# Fitting a minibinder to the major tail protein

How can one small protein suit a surface that mixes negative charge with exposed hydrocarbon? At this site on the major tail protein, aspartates flank a leucine, while a nearby nonpolar patch lies among threonines. A binder has to cover the greasy parts while leaving the polar groups with partners or water.

Target sequence: MATPGPKMLTDDNLRLVWVPTIANYHAPTVTELTAGIDLSCLITAADYALGATGDDSIADPAMCDSTNSSVPGRTTFEAAMNFFRFTDTLDDVAWTTFSGKGIHGYLVERLGHAVGVKAHEVTWKAADKVSVYEVITNTPQKLSPSTAGYVKFRQVFSPQSNIDERAVVAAP

Starting binder, 68 residues: SSLILVKINLPRDGLPPIIRYFLIEREGHRIVVLREISEDEYMRLLGEPGHRVVFVNDEEVADEILNN

In silico complex, binder last:
Amino acid sequence: MATPGPKMLTDDNLRLVWVPTIANYHAPTVTELTAGIDLSCLITAADYALGATGDDSIADPAMCDSTNSSVPGRTTFEAAMNFFRFTDTLDDVAWTTFSGKGIHGYLVERLGHAVGVKAHEVTWKAADKVSVYEVITNTPQKLSPSTAGYVKFRQVFSPQSNIDERAVVAAP
Amino acid sequence: SSLILVKINLPRDGLPPIIRYFLIEREGHRIVVLREISEDEYMRLLGEPGHRVVFVNDEEVADEILNN
């Protein structure tokens, strides 16, 4: 067996965008993504959760089975992250955008980097591989200020049914 | 300097929302251009690189941004 190629790095290798409307969650367009809000530099690296956390288990073993057997059911997703607060209202974009519970939209995540630039600086392109999560905001949670850190809040999102972690970006 | 595109969407009970679009240019944290633009100009500028987008759906936040 040939040795696999290089592993993907995690550092500086993520772009995340909030998009209010996506026509086809399997194929968000470059136009839709560009019109969204880039969250990549607004989130903390710690406590970032976006993706599947597990599947339900449906157990129905046969009477003659000597062990329990099960099949996977519904997938549970999690979407929650911490956002920095900013002094200038025009920079305080996450707090302004996530102004209360019940705001519907999409989180779109791209993993991968371009040589010589940061991943969040690489423009969206057709055929980019992305993960798309339809969500509704929960009430934002103010976090107690730490004595040595920046002011933050935690935003939890309630995942909805239109999720595709293997979506492909469409032309504008 | 970078360009900031602002979409203001203020919902109203039983009426269509008030939707306004602005172009803002900053040098550091000082606003040097603040201009209301049409939806067509907003969409055209979204198609160009080098901008950032801000959505505002709160009247007090909108007033704060517009009164620099």

All structures and outcomes here are computed predictions, untested by experiment. Each mutant is a change to the binder, made from and compared with the current lead, which at first is the starting design.

## 1. Glu64→Thr

Glu64, in the binder's second helix, touches and hydrogen-bonds to the target's Thr89. What is the verdict on Glu64→Thr: tighter, looser or the same predicted binding?

Result: About the same, so the lead stays. The shorter threonine still touches Thr89 without the hydrogen bond, which suggests that this bond contributes little.

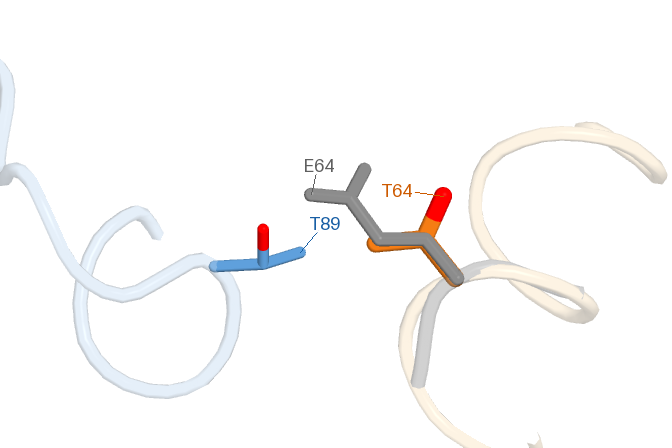
Glu64→Thr beside the target's Thr89, with the old side chain gray, the new one orange and target residues blue. Dashes in these pictures mark polar contacts in a single prediction; some don't hold up in repeat predictions, and the text doesn't count them.

## 2. Val56→Ile

Val56, on the binder's fourth strand, rests against the target's Thr96. Does Val56→Ile damage the modelled interface?

Result: No, binding likely holds, and the lead is unchanged. Isoleucine has no lasting contact with the target, so the original one seems dispensable.

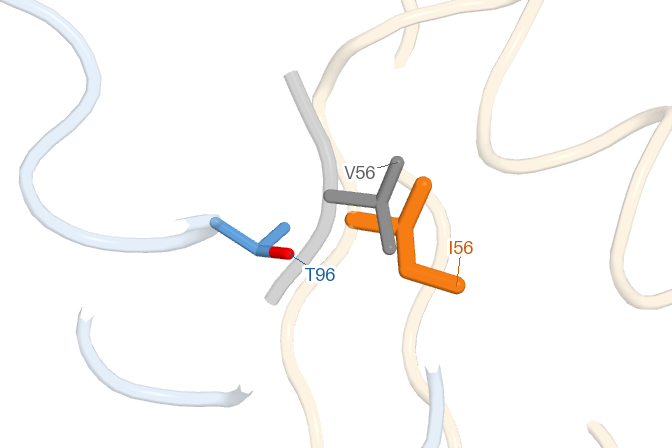
Val56→Ile with the target's Thr96.

## 3. Arg26→Leu

Arg26, on the binder's second strand, forms salt bridges with the target's Asp88 and Asp91 and lies against Leu90. What consequence does Arg26→Leu have for predicted binding?

Result: Binding becomes weaker, and the mutant is dropped. It cannot be placed reliably on the target. Leucine could suit Leu90, but it offers the aspartates no countercharge, the likely cause of the loss.

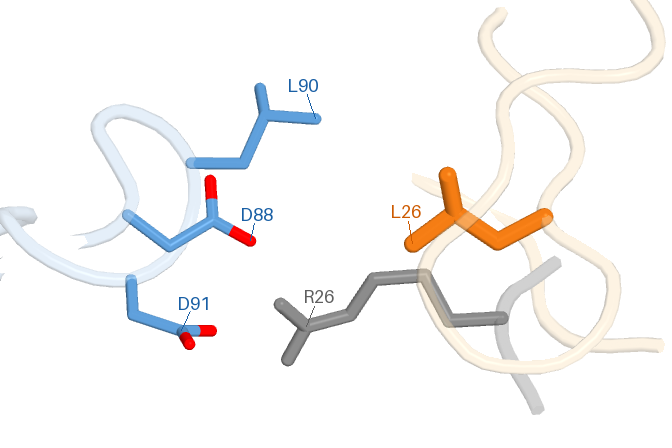
Arg26→Leu with the target's Asp88, Leu90 and Asp91.

## 4. Arg26→His and His29→Arg

The binder's Arg26 pairs with the target's Asp88 and Asp91, and its loop residue His29 hydrogen-bonds to Asp88. With Arg26→His and His29→Arg together, is predicted binding increased, decreased or unchanged?

Result: Greatly decreased, so the lead stands. No dependable binding arrangement emerges. The binder's composition is identical, which suggests that placement of these groups matters, though either substitution could be responsible.

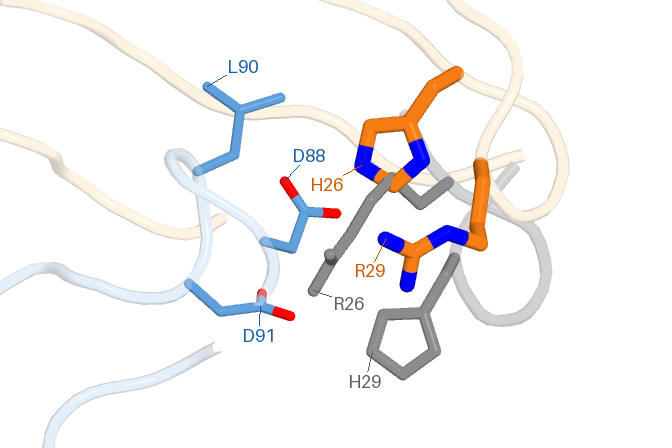
Arg26→His and His29→Arg with the target's Asp88, Leu90 and Asp91.

## 5. Arg26→Tyr and Glu64→Arg

Arg26 again starts between the target's aspartates, and the binder's Glu64 bonds to the target's Thr89. Do Arg26→Tyr and Glu64→Arg make modelled binding tighter, looser or the same?

Result: Much looser, and neither is kept. The binder's position becomes uncertain. Tyrosine can donate a hydrogen bond but lacks positive charge, which fits the other losses at 26; Arg64 may add to the harm.

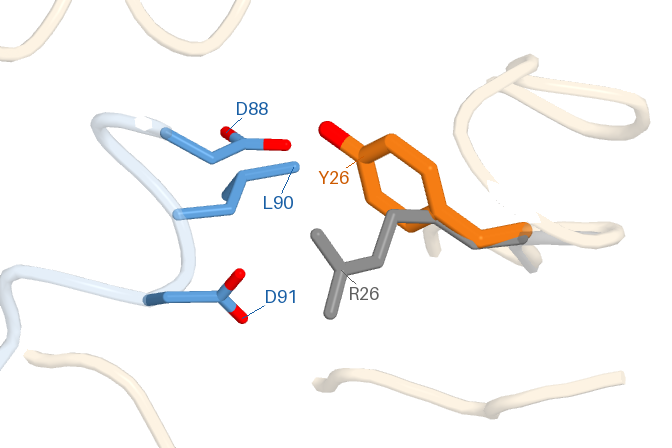
Arg26→Tyr, overlaid on the earlier design's pose, with the target's Asp88, Leu90 and Asp91.

## 6. Leu46→Ile and Ile65→Val

Leu46, in the binder's first helix, touches the target's Ala35. Ile65, in the second, touches the target's Thr89 and Leu90. Do Leu46→Ile and Ile65→Val harm the predicted interface?

Result: No, binding likely holds, and the lead is retained. Ile46 still meets Ala35, while Val65 reaches only Leu90. The binder's Val53 gains the target's Gly36, and His29 loses its bond to the target's Asp88. These small shifts may offset each other.

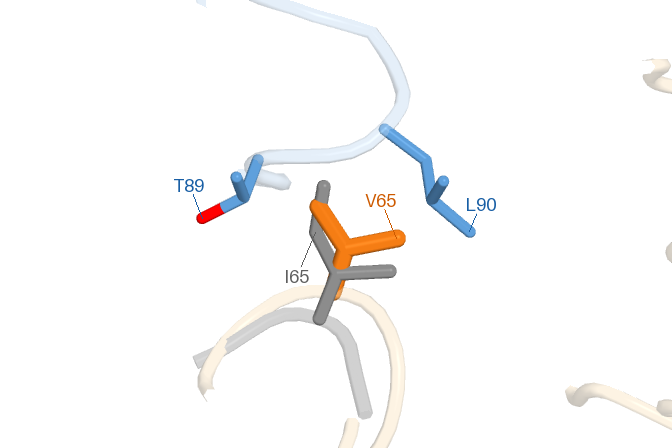
Ile65→Val with the target's Thr89 and Leu90.

## 7. Asn57→Asp and Glu64→Trp

The binder's loop residue Asn57 hydrogen-bonds to the target's Ser99, as Glu64 does to the target's Thr89. What do Asn57→Asp and Glu64→Trp do to expected binding?

Result: Binding becomes far weaker, and the pair is discarded. The complex has no trustworthy geometry. Aspartate removes a side-chain hydrogen-bond donor and adds charge, while tryptophan adds bulk; either might be the cause.

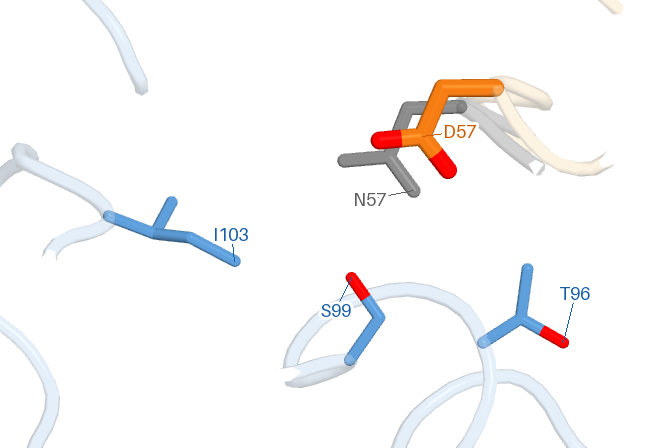
Asn57→Asp with the target's Thr96, Ser99 and Ile103.

## 8. Val6→Ser and Val54→Leu

Val6, on the binder's first strand, has no regular target contact. Val54, on the fourth, only grazes the target's Leu90 and Val93. Do Val6→Ser and Val54→Leu increase, decrease or preserve predicted binding?

Result: They decrease it greatly, and the lead stays. The binder's placement is unresolved, and the old contacts do not explain why. Valine favors strands, so replacing both may unsettle the binder's own sheet.

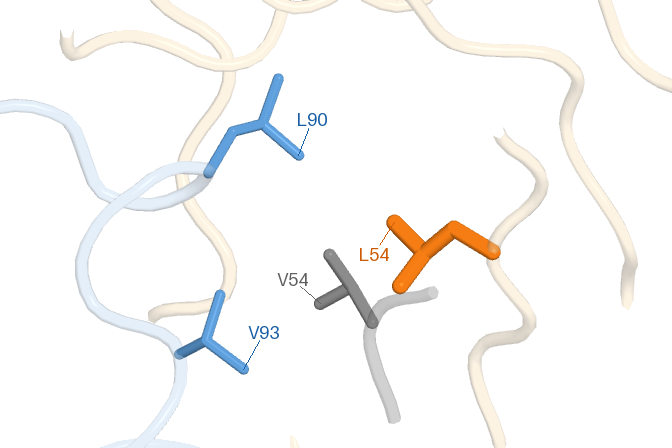
Val54→Leu, overlaid on the earlier design's pose, with the target's Leu90 and Val93.

## 9. Leu46→Val

The binder's Leu46 leans on the target's Ala35, a helix residue. Is Leu46→Val predicted to bind tighter, looser or the same?

Result: Much tighter, and this mutant becomes the current lead. Val46 still touches Ala35, and its backbone now hydrogen-bonds to the target's Thr34 and to Ala35's backbone. The binder's His51 bonds to Thr34's backbone, while Pro49 and Val53 reach the target's Thr123 and Gly36, respectively. The shorter side chain probably lets the two helices approach more closely.

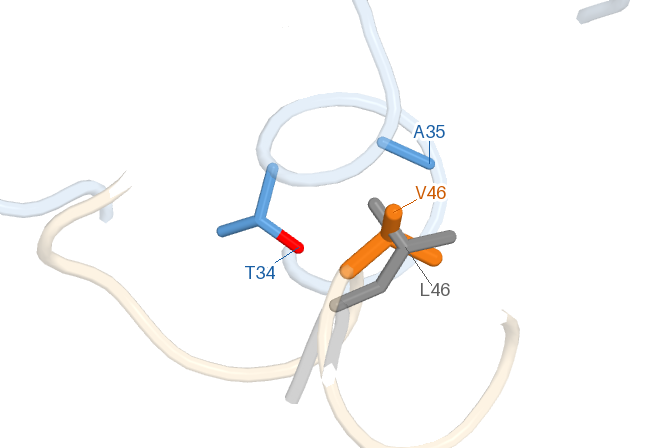
Leu46→Val with the target's Thr34 and Ala35.

## 10. Val46→Ile and Asn57→Leu

In the current lead, Val46 makes backbone hydrogen bonds to the target's Thr34 and Ala35, while Asn57 has no persistent target contact. Do Val46→Ile and Asn57→Leu damage the modelled interface?

Result: Yes, binding likely suffers badly, so both are dropped. Ile46 touches Ala35 without the backbone bonds, and Leu57 meets the target's Ile103. The extra carbon at 46 may hold the helices apart, though Leu57 could share the blame.

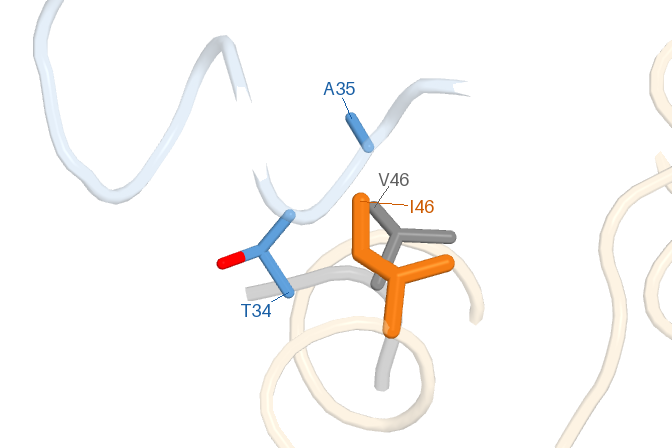
Val46→Ile with the target's Thr34 and Ala35.

## 11. Asn9→Arg and Gly47→Met

Asn9, on the binder's first strand, does not regularly meet the target. Gly47, in the first helix, just brushes the target's Thr34. What follows for predicted binding from Asn9→Arg and Gly47→Met?

Result: Binding becomes weaker, and the lead stands. Arg9 finds no stable partner, while Met47 lies against the target's Thr31 and Thr34. The binder's Arg52 and Phe55 gain contact with the target's Asp91 and Trp18, but Val46 and His51 lose their bonds to Thr34, and Pro49 leaves the target's Thr123. Methionine may act as a wedge, although it is not tested alone.

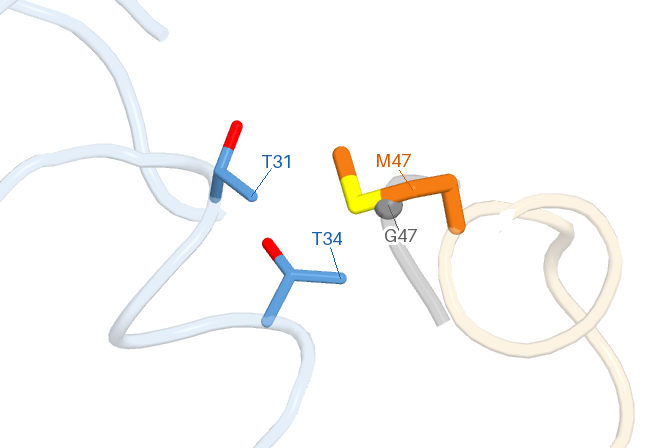
Gly47→Met with the target's Thr31 and Thr34.

## 12. His51→Asn

The binder's loop residue His51 touches the target's Thr34 and hydrogen-bonds to its backbone. Under His51→Asn, is computed binding increased, decreased or unchanged?

Result: Decreased, so histidine stays. Asn51 holds no lasting contact, perhaps because it is too short. The binder's Val46 also loses its bond to Thr34, and Pro49 and Val53 leave the target's Thr123 and Gly36. Phe55's added contact with the target's Trp18 apparently cannot compensate.

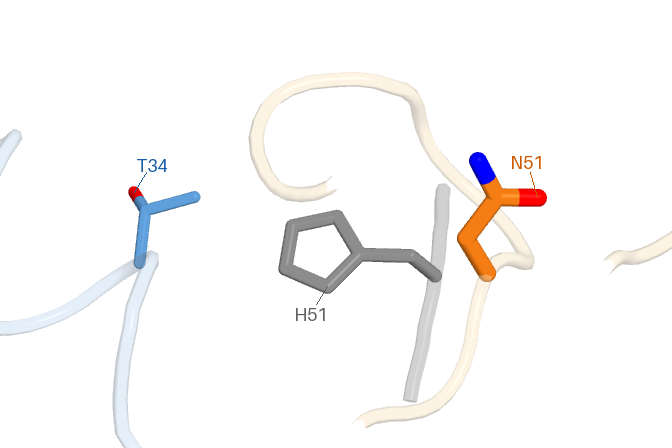
His51→Asn with the target's Thr34.

## 13. Val53→Leu and Val61→Ile

Val53, on the binder's fourth strand, rests on the target's Gly36 and Ile37. Val61, in the second helix, skims the target's Thr89 and Thr96. What is the verdict on Val53→Leu with Val61→Ile: tighter, looser or the same predicted binding?

Result: Much tighter, and both join Val46 in the current lead. Leu53 shifts to the target's Ala35, and Ile61 settles against Thr96. The binder's Phe55 gains the target's Trp18 and Gly36. Val46 now lies against the target's Thr34, though it and His51 lose their hydrogen bonds to that residue, and Pro49 leaves the target's Thr123. Fuller nonpolar packing plausibly outweighs these losses, but neither substitution can be credited alone.

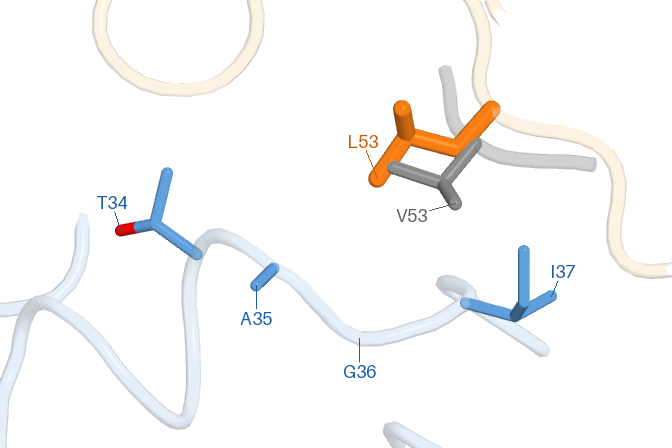
Val53→Leu with the target's Thr34, Ala35, Gly36 and Ile37.

## 14. Arg52→Gln

Arg52, on the binder's fourth strand, forms a salt bridge with the target's Asp91 and hydrogen-bonds to the backbone of Leu90. Does Arg52→Gln hurt the predicted interface?

Result: Yes, binding likely suffers severely, and arginine stays. Glutamine keeps the hydrogen bond but not the salt bridge, which points to charge as the missing ingredient. The binder's Arg26 and Val56 gain contact with the target's Leu90 and Thr96, but backbone bonds from Phe55 and Asn57 to Thr96, and from Asn57 to the target's Ser99, disappear.

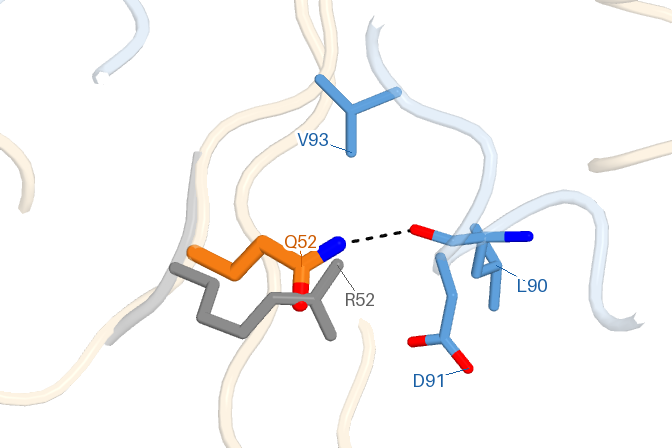
Arg52→Gln with the target's Leu90, Asp91 and Val93.

## 15. Ile8→Val and Val46→Leu

Ile8, on the binder's first strand, makes no sustained target contact, while Val46 sits against the target's Thr34 and Ala35. What consequence do Ile8→Val and Val46→Leu have for modelled binding?

Result: Binding becomes much weaker, and the lead is unchanged. Val8 also lacks a target partner, and Leu46 touches only Ala35. This fits a preference for a short side chain at 46, though Val8 might also affect the fold.

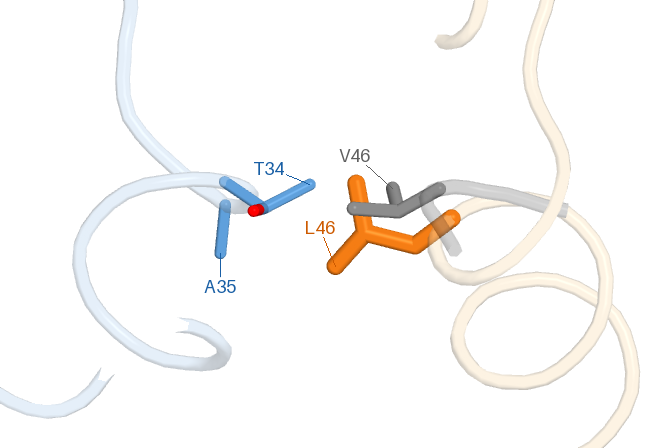
Val46→Leu with the target's Thr34 and Ala35.

## 16. Arg52→Leu and Asp58→Glu

The binder's Arg52 engages the target's Asp91 and Leu90 backbone, and its loop residue Asp58 lightly touches the target's Ser99. Do Arg52→Leu and Asp58→Glu raise, lower or preserve expected binding?

Result: They lower it sharply, and neither is kept. Leu52 trades its polar partners for the target's Val93, while Glu58 touches and hydrogen-bonds to Ser99. The binder's Val46 leaves the target's Thr34, and Phe55 loses its bond to the target's Thr96 and its contact with Thr97. Given the glutamine mutant, lost charge at 52 is the likelier cause.

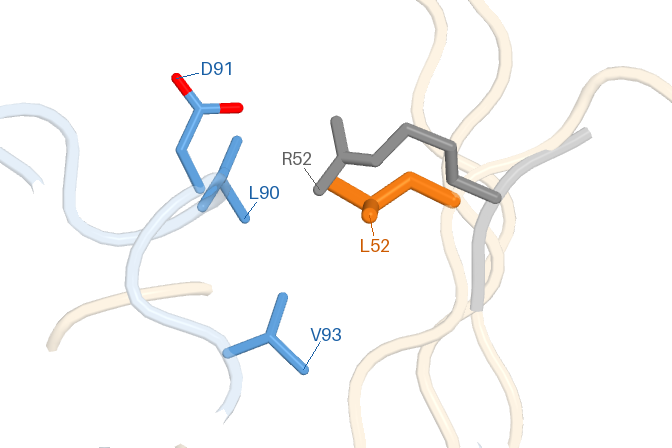
Arg52→Leu with the target's Leu90, Asp91 and Val93.

## 17. Phe55→Gln

Phe55, on the binder's fourth strand, nestles among the target's Trp18, Pro20, Gly36, Ile37 and Thr97, with a backbone hydrogen bond to Thr96. Does Phe55→Gln give tighter, looser or the same predicted binding?

Result: Much looser, so phenylalanine stays. Glutamine retains only Ile37, and the binder's Asn57 loses its bonds to the target's Thr96, Thr97 and Ser99. A flexible amide probably cannot fill this largely nonpolar patch or steady the neighboring loop as the ring does.

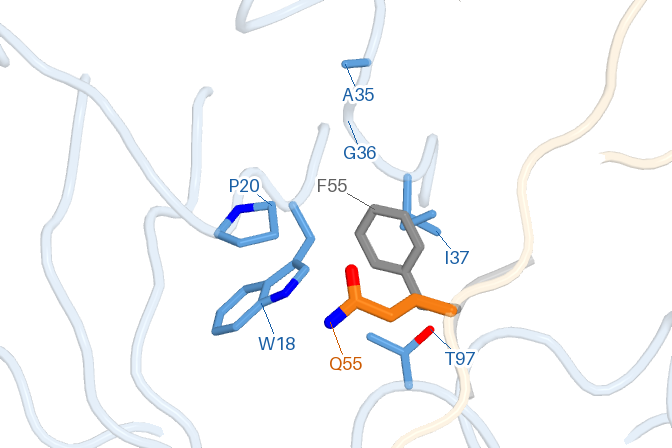
Phe55→Gln with the target's Trp18, Pro20, Ala35, Gly36, Ile37 and Thr97.

## What does this target want from a binder?

The best design carries Leu46→Val, Val53→Leu and Val61→Ile. Its interface is modelled with confidence, and its predicted binding is far stronger than the starting design's.

Final binder: SSLILVKINLPRDGLPPIIRYFLIEREGHRIVVLREISEDEYMRLVGEPGHRLVFVNDEEIADEILNN

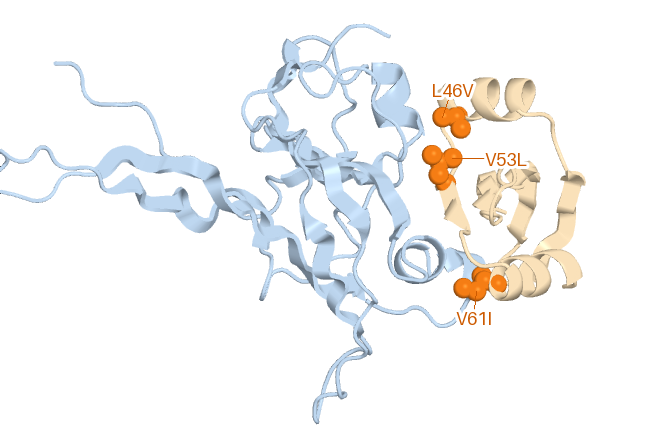
The whole final complex, with the target pale blue, the binder pale orange and side chains that differ from the start as orange spheres.

The predictions favor arginines at binder positions 26 and 52, facing the target's Asp88 and Asp91. Between those acids, the target's Leu90 is covered by the binder's Ile4, Ile24, Ile31 and Ile65. They also favor an aromatic ring at 55, against the target's Trp18, Pro20 and Ile37, with the backbone of the binder's Asn57 bonding to the target's Thr96 and Ser99.

Near the target's Thr34 and Ala35, the models prefer a compact valine at binder position 46. Leucine at 53 and isoleucine at 61 are favored as a pair, while 56 and 64 each tolerate a modest change in the starting design.

The predictions argue against removing either arginine's charge, putting a polar side chain at 55, shortening His51 and, less certainly, adding bulk at 46 or 47.